The target is a DUF86 domain-containing protein from Micrococcales, possibly a single domain of it: MRLESAKLLWDASEAAKAVRTFTEDVTRDQFFADLLLRSAVERQLEVLGEALVRLRRDDLETAGRIPDLRKIIGMRNVIAHEYGDIDYETVWVVVTKYIGPLIADLDRLLAEADSPTDPIKLGSP

The starting binder is a nanobody: QVQLVESGGGSVQPGGSLRLSCVVSGYTDIVDAMGWFRQVPGKGLEWVSGIVLVFDKTYYADSVKGRFTISQDNAKNTVYLQMNSLKPEDTAMYYCAAGPSLSFSEEEENYWGKGTQVTVSS

Predicted complex (target, then binder):
Amino acid sequence: MRLESAKLLWDASEAAKAVRTFTEDVTRDQFFADLLLRSAVERQLEVLGEALVRLRRDDLETAGRIPDLRKIIGMRNVIAHEYGDIDYETVWVVVTKYIGPLIADLDRLLAEADSPTDPIKLGSP
Amino acid sequence: QVQLVESGGGSVQPGGSLRLSCVVSGYTDIVDAMGWFRQVPGKGLEWVSGIVLVFDKTYYADSVKGRFTISQDNAKNTVYLQMNSLKPEDTAMYYCAAGPSLSFSEEEENYWGKGTQVTVSS
Repeated sequence: MRLESAKLLWDASEAAKAVRTFTEDVTRDQFFADLLLRSAVERQLEVLGEALVRLRRDDLETAGRIPDLRKIIGMRNVIAHEYGDIDYETVWVVVTKYIGPLIADLDRLLAEADSPTDPIKLGSP
Repeated sequence: QVQLVESGGGSVQPGGSLRLSCVVSGYTDIVDAMGWFRQVPGKGLEWVSGIVLVFDKTYYADSVKGRFTISQDNAKNTVYLQMNSLKPEDTAMYYCAAGPSLSFSEEEENYWGKGTQVTVSS
């Protein structure tokens, strides 16, 4: 794994973990009622999506090992656009359905990057 | 490498309808958003409509809202723009765009079609 790719994976992991922390024990009703919380989550989802878009551009092989990559990048477009109101239902789906599995995938890839005796490779299909 | 081919342009009278198509090839894993832009000769590009493909989430410029509908057919790798209640002001070259972001920012790798002409006149 390239050093720049490991940095992007780290940035993505930190942003995803922040989202998980911010929404721990938060209900849907609390999320929709709390502008501060939604703003904090939006910011971290933007950081996350940007890191993953850069990873895909610069290291397509590594990005291809993240199963839900397109869902997360698509969320960036729902949040970081200028053409309409933010769809907080879609934001809530990403937070509750995709963030947890994404953290697990990112942590696995980062653990491989920290292994000095193993080449940064996964089996291809 | 992504290639876009627009079709469906033509001439219609005011109040008429046209459906534009944009077929995507060579894609498919690096395109997250698609959109339509238009240009009147001597003027800049105007954003018309956009779609976030994975969520099927659609967006429209105020000037076309309620008259135009963007949609997709994933099986055909195609995005459509249904244009109803056409006005002379809709006369333009229409371009399909694809990329990772609805902004189609220069900082990101975006792909454009060559355009299809729409003419609305009596």

The site is mostly helical, covering target residues Val53 to Leu60, Arg70 to Val78, Thr90 and Val94, with a loop around Tyr83 to Asp87. In the starting design, CDR1 faces target Arg56 and Arg70, CDR2 lies over target Gly74, Met75 and Val78, and CDR3 meets target Arg76 and Asn77. Numbering is sequential along each chain and follows no antibody scheme. All structures and outcomes here come from computation, not from binding measurements.

The first mutant changes tyrosine 27 to leucine, isoleucine 30 to lysine and phenylalanine 55 to leucine, and is predicted to destabilize the complex strongly. It gives no reliable structure, so only the old contacts offer clues. Lysine may be repelled by target Arg56, where Ile30 rested, and leucine may underfill the patch that Phe55 covered.

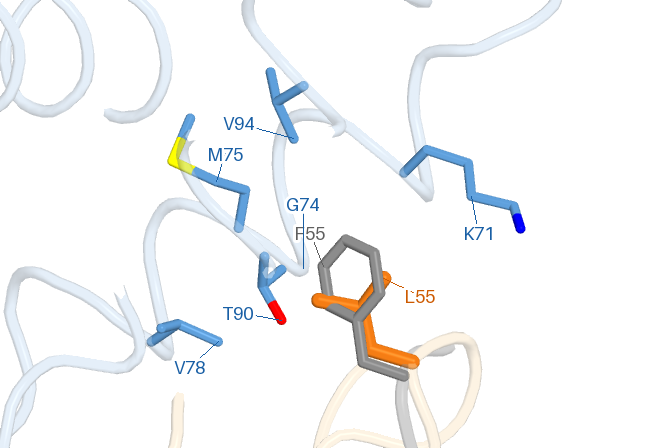
Phenylalanine 55 to leucine near target Gly74, Met75 and Val78, with the old side chain gray, the new one orange and target residues blue. Only one of the repeated predictions is pictured each time, with dashes for its possible hydrogen bonds; the text follows the consensus of the predictions, so the two can differ.

Changing phenylalanine 55 to leucine alongside glutamate 107 to leucine is predicted to destabilize the complex. Leu55 still touches target Gly74 and Met75 but no longer reaches Lys71, Val78 or Thr90, and binder Tyr59 comes away from target Tyr83. Glu107 only grazed target Arg57, so the missing aromatic ring is the likelier cause.

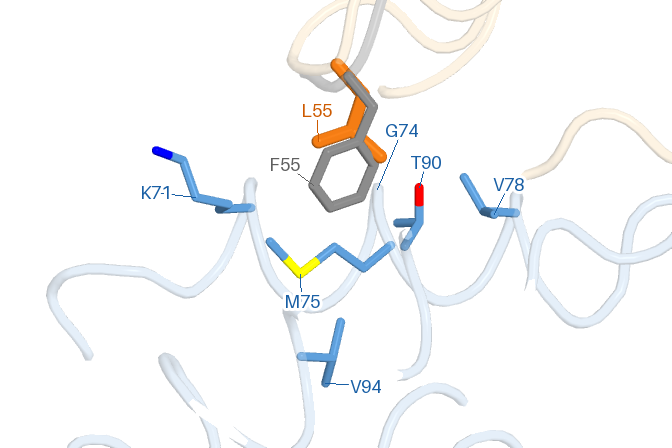
Phenylalanine 55 to leucine among target Lys71, Gly74, Met75, Val78 and Thr90.

Valine 31 to tryptophan, proline 100 to serine and glutamate 108 to tryptophan are together predicted to destabilize the complex. Positions 31 and 100 keep their backbone hydrogen bonds to target Arg70 and Asn77. Trp108 gives up the salt bridge to target Arg76 and rests on Arg57, while binder Asp29 loses its backbone bond to target Arg56. Binder Glu106 takes over the salt bridge, but sits near the like charge of target Glu50, which may make it a poor replacement.

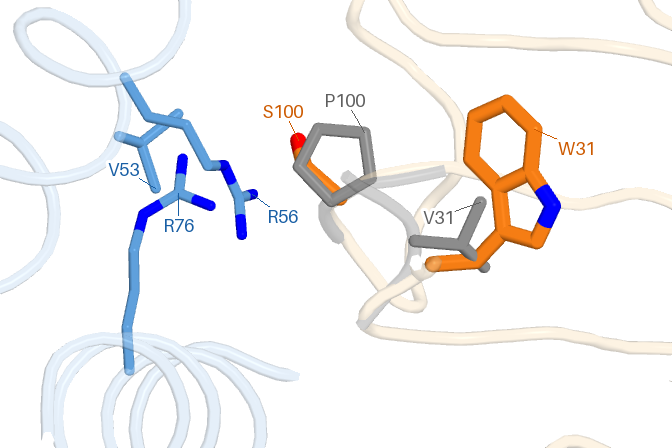
Proline 100 to serine and valine 31 to tryptophan, with target Val53, Arg56 and Arg76.

A mutant with valine 31 to aspartate and proline 100 to glutamine is predicted to destabilize the complex severely, and cannot be placed with confidence. Both original residues bond to the target through the backbone, so their contacts do not readily explain the loss. The polar replacements might alter the shapes of the loops.

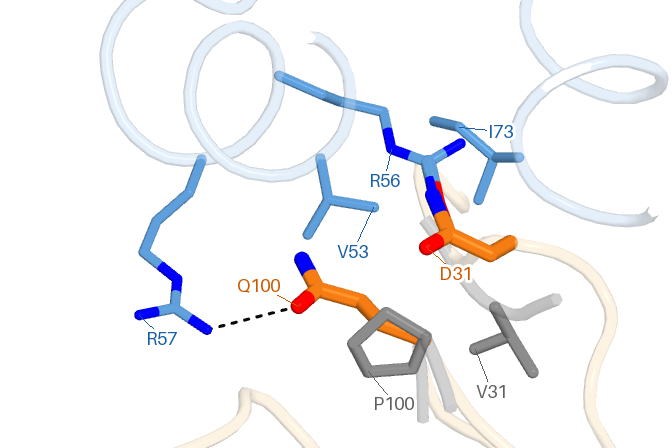
Proline 100 to glutamine and valine 31 to aspartate, with target Val53, Arg56, Arg57 and Ile73.

In CDR2, phenylalanine 55 to tyrosine with lysine 57 to isoleucine is predicted to stabilize the complex, and this mutant becomes the current lead. Tyr55 keeps the ring's packing, reaches target Val94 and hydrogen bonds to the backbone of target Lys71. Ile57 forfeits a salt bridge with target Asp87 but lies against Val78, Asp87 and Thr90. Fuller coverage of this largely nonpolar patch seems to outweigh both that loss and binder Asp32 leaving target Ile73.

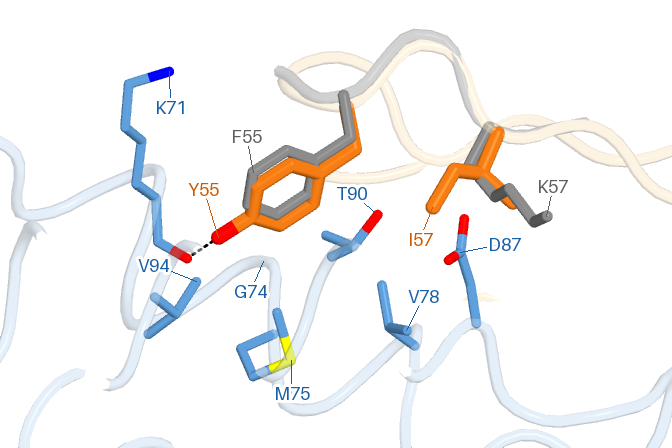
Phenylalanine 55 to tyrosine and lysine 57 to isoleucine, with target Lys71, Val78, Asp87, Thr90 and Val94.

On that lead, tyrosine 55 to arginine, tyrosine 59 to phenylalanine and proline 100 to alanine are predicted to destabilize the complex strongly. No dependable binding geometry emerges. A charged arginine plausibly suits target Met75 and Val78 poorly, though removing the Tyr59 hydroxyl near target Tyr83 or loosening CDR3 could also contribute.

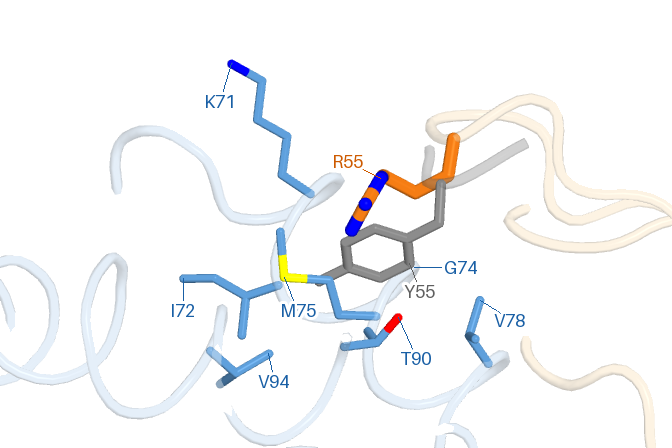
Tyrosine 55 to arginine among target Lys71, Met75, Val78 and Val94.

Returning tyrosine 55 to phenylalanine while changing serine 101 to glycine leaves predicted stability about the same, so the lead keeps Tyr55. Phe55 covers the same target residues without the hydrogen bond, and position 101 only brushes target Arg76 and Asn77 either way. The hydroxyl thus appears dispensable, which suggests that Ile57 supplies much of the earlier gain.

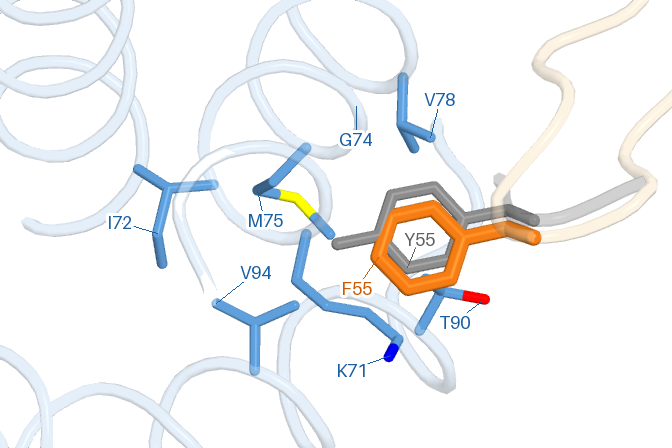
Tyrosine 55 to phenylalanine among target Lys71, Gly74, Met75 and Val78.

Threonine 28 to isoleucine, methionine 34 to alanine and asparagine 110 to histidine are predicted to make little difference, and the lead stays. None of these positions holds a steady contact with the target before or after substitution, which fits the result.

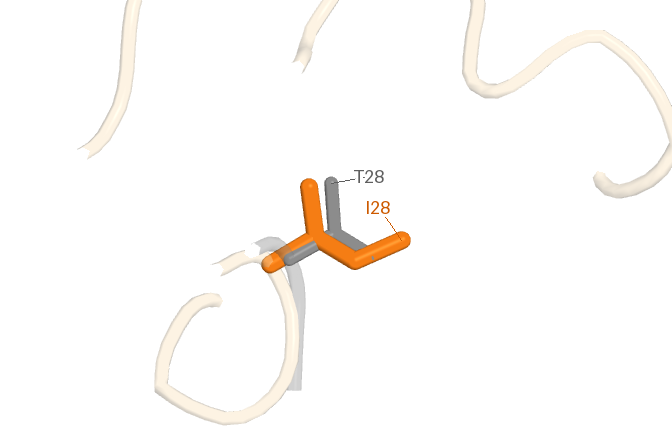
Threonine 28 to isoleucine, with no target residue close enough to draw.

Combining methionine 34 to alanine, leucine 102 to aspartate and glutamate 107 to aspartate is predicted to destabilize the complex. Asp102 retains leucine's contacts with target Asn77 and His81 and even adds a hydrogen bond to His81, while Asp107 merely skims target Arg57 and Ala34 makes no steady contact. The contacts therefore do not explain the loss. One possibility is the cost of stripping water from a carboxylate at position 102.

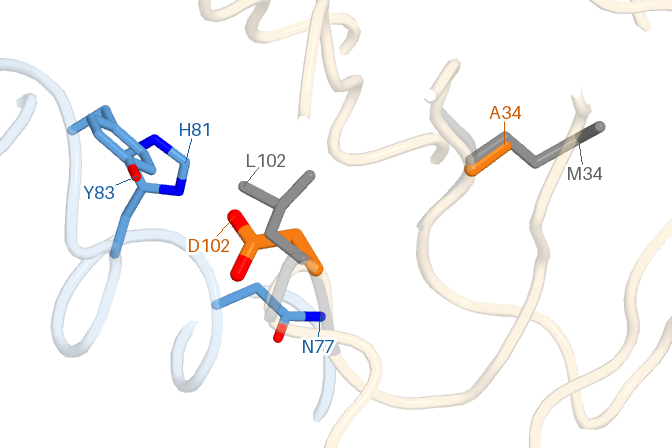
Leucine 102 to aspartate and methionine 34 to alanine, with target Asn77, His81 and Tyr83.

With isoleucine 30 to glycine, methionine 34 to alanine and proline 100 to valine, the mutant is predicted to stabilize the complex, and all three enter the current lead. Val100 preserves the backbone bond to target Asn77 and adds nonpolar contact with target Val53. Gly30 largely withdraws from target Arg56, and Ala34 stays out of the interface. The new packing or a more adaptable CDR1 could be responsible, but the effects are not separated.

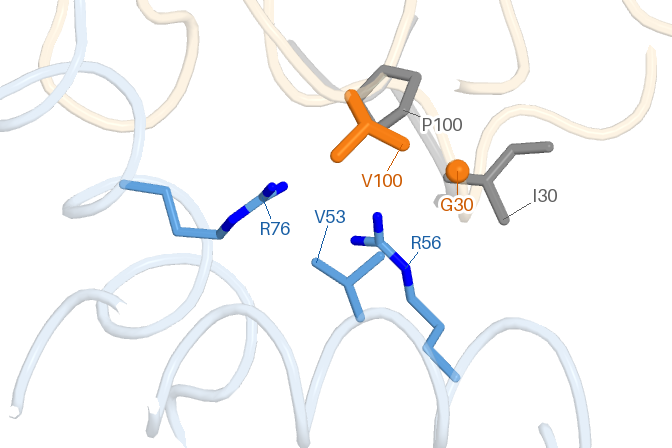
Proline 100 to valine and isoleucine 30 to glycine, with target Val53, Arg56 and Arg76.

Threonine 28 to isoleucine, glutamate 106 to proline and glutamate 107 to aspartate leave predicted stability essentially unchanged, and the lead stands. Ile28 comes just within reach of target Arg70, and the other two positions remain unengaged. Binder Val100 loses its contact with target Val53 at no evident cost, a reason not to give that contact too much weight.

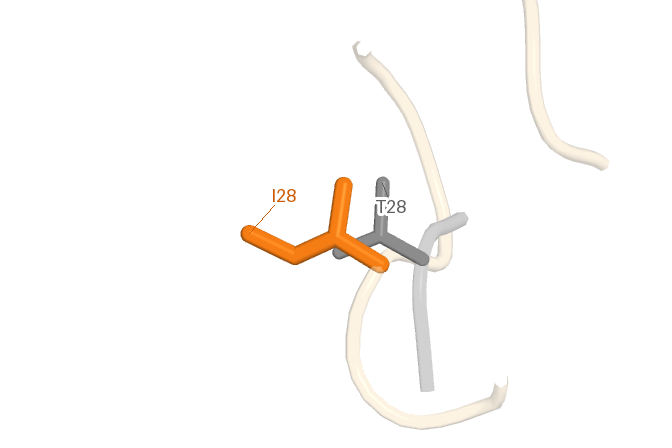
Threonine 28 to isoleucine, shown without target residues because none is near enough to draw.

Changing aspartate 29 to glutamate, valine 52 to threonine and valine 100 back to proline is predicted to destabilize the complex greatly. Glu29 loses the backbone bond to target Arg56 and leans on Leu60 instead. The more polar Thr52 stays on target Asn77 but leaves Gly74, Pro100 no longer reaches target Val53, and binder Ile57 slips off target Thr90. New hydrogen bonds from binder Ser101 and Leu102 apparently do not offset these scattered losses.

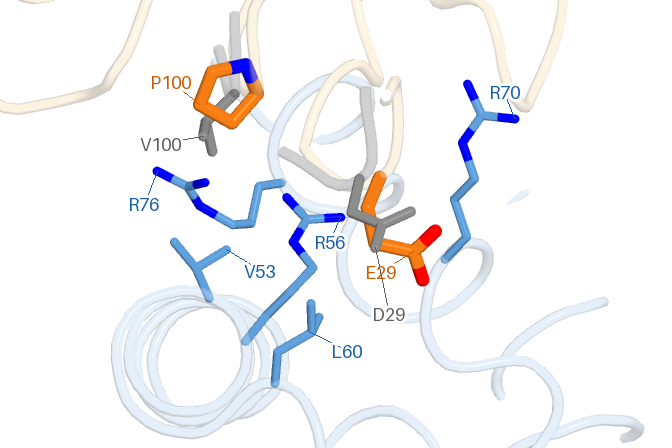
Valine 100 to proline and aspartate 29 to glutamate, with target Val53, Arg56 and Leu60.

A mutant carrying threonine 28 to isoleucine, tyrosine 59 to lysine, phenylalanine 104 to glycine and glutamate 107 to aspartate is predicted to stabilize the complex and becomes the current lead. Where Tyr59 had only glancing contacts, Lys59 lies along target Tyr83 and hydrogen bonds to the backbones of target Val78 and Asp85, whose carbonyls suit its amino group. Binder Val52 gains contact with target Val78, and binder Glu109 with target Arg57, although Asp29 loses its bond to target Arg56. The other substituted positions make no steady contact, so Lys59 is the likeliest contributor, but Gly104 could act through the shape of CDR3.

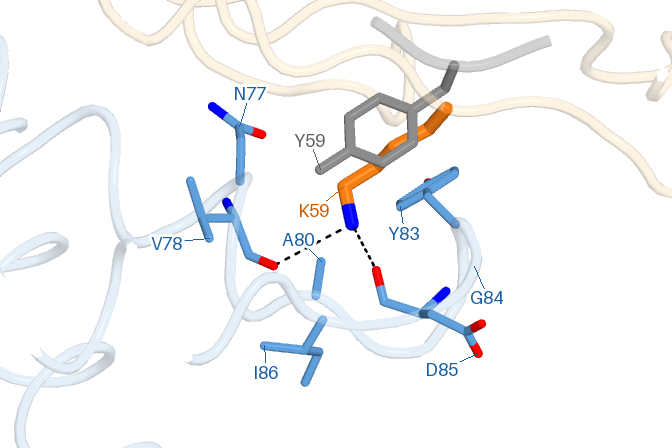
Tyrosine 59 to lysine beside target Val78, Tyr83, Gly84 and Asp85.

Glycine 30 to valine with alanine 33 to glycine is predicted to destabilize the complex strongly. Val30 restores packing against target Arg56, and position 33 remains at the edge of target Asn77. Farther away, binder Lys59 loses its bond to target Asp85 and binder Glu109 leaves target Arg57, while Ser103 settles on target Tyr83. The local contacts do not account for so large a drop, and a change in CDR1 may be shifting the whole binder.

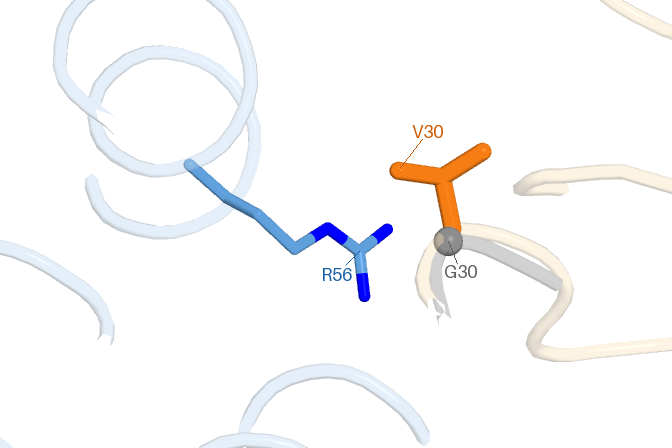
Glycine 30 to valine beside target Arg56.

Together, aspartate 32 to tyrosine, leucine 53 to isoleucine and isoleucine 57 to asparagine are predicted to destabilize the complex severely, leaving no trustworthy bound structure. Tyr32 cannot form the aspartate's salt bridge with target Arg56, and Asn57 puts a polar amide where isoleucine met target Val78 and Thr90. Either seems a likelier cause than the conservative change at binder position 53, which scarcely met target Arg70.

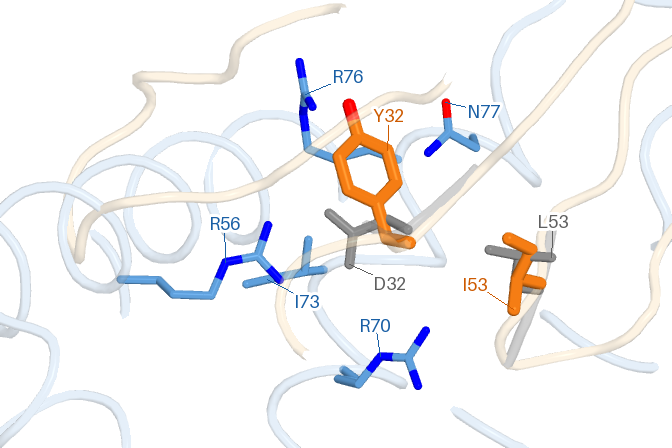
Aspartate 32 to tyrosine and leucine 53 to isoleucine, laid onto the earlier design's pose, with target Arg56, Arg70 and Ile73.

The best design overall is the lead that introduced Lys59: QVQLVESGGGSVQPGGSLRLSCVVSGYIDGVDAAGWFRQVPGKGLEWVSGIVLVYDITKYADSVKGRFTISQDNAKNTVYLQMNSLKPEDTAMYYCAAGVSLSGSEDEENYWGKGTQVTVSS

It differs from the start by Ile28, Gly30, Ala34, Tyr55, Ile57, Lys59, Val100, Gly104 and Asp107. Its interface is modelled with confidence, and its complex is predicted to be far more stable than the starting one.

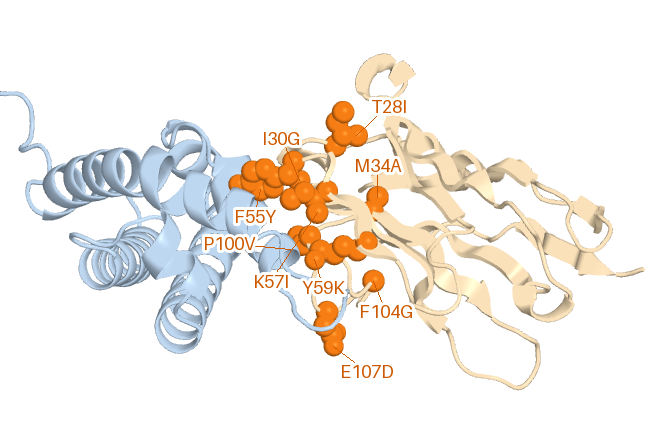
The whole final complex, with the target pale blue, the binder pale orange and side chains that differ from the start as orange spheres.

Against this target, the predictions favor a CDR2 that covers the patch around target Gly74, Met75, Val78 and Thr90. That means an aromatic ring at binder position 55, either tyrosine or phenylalanine, with branched nonpolar side chains at 52 and 57 and a lysine at 59 to reach the target backbone. They also favor keeping acidic residues at binder positions 32 and 108, opposite target Arg56 and Arg76. In CDR3, the preferred design has valine at 100 and leucine at 102, both with backbone bonds to target Asn77, and in CDR1 it has glycine at 30.

The predictions argue against leucine or arginine at 55, polar replacements at 52, 57 and 100, aspartate at 102, and aromatic residues in place of the salt-bridging acids. Because every mutant combines substitutions, each of these single-position preferences remains an inference.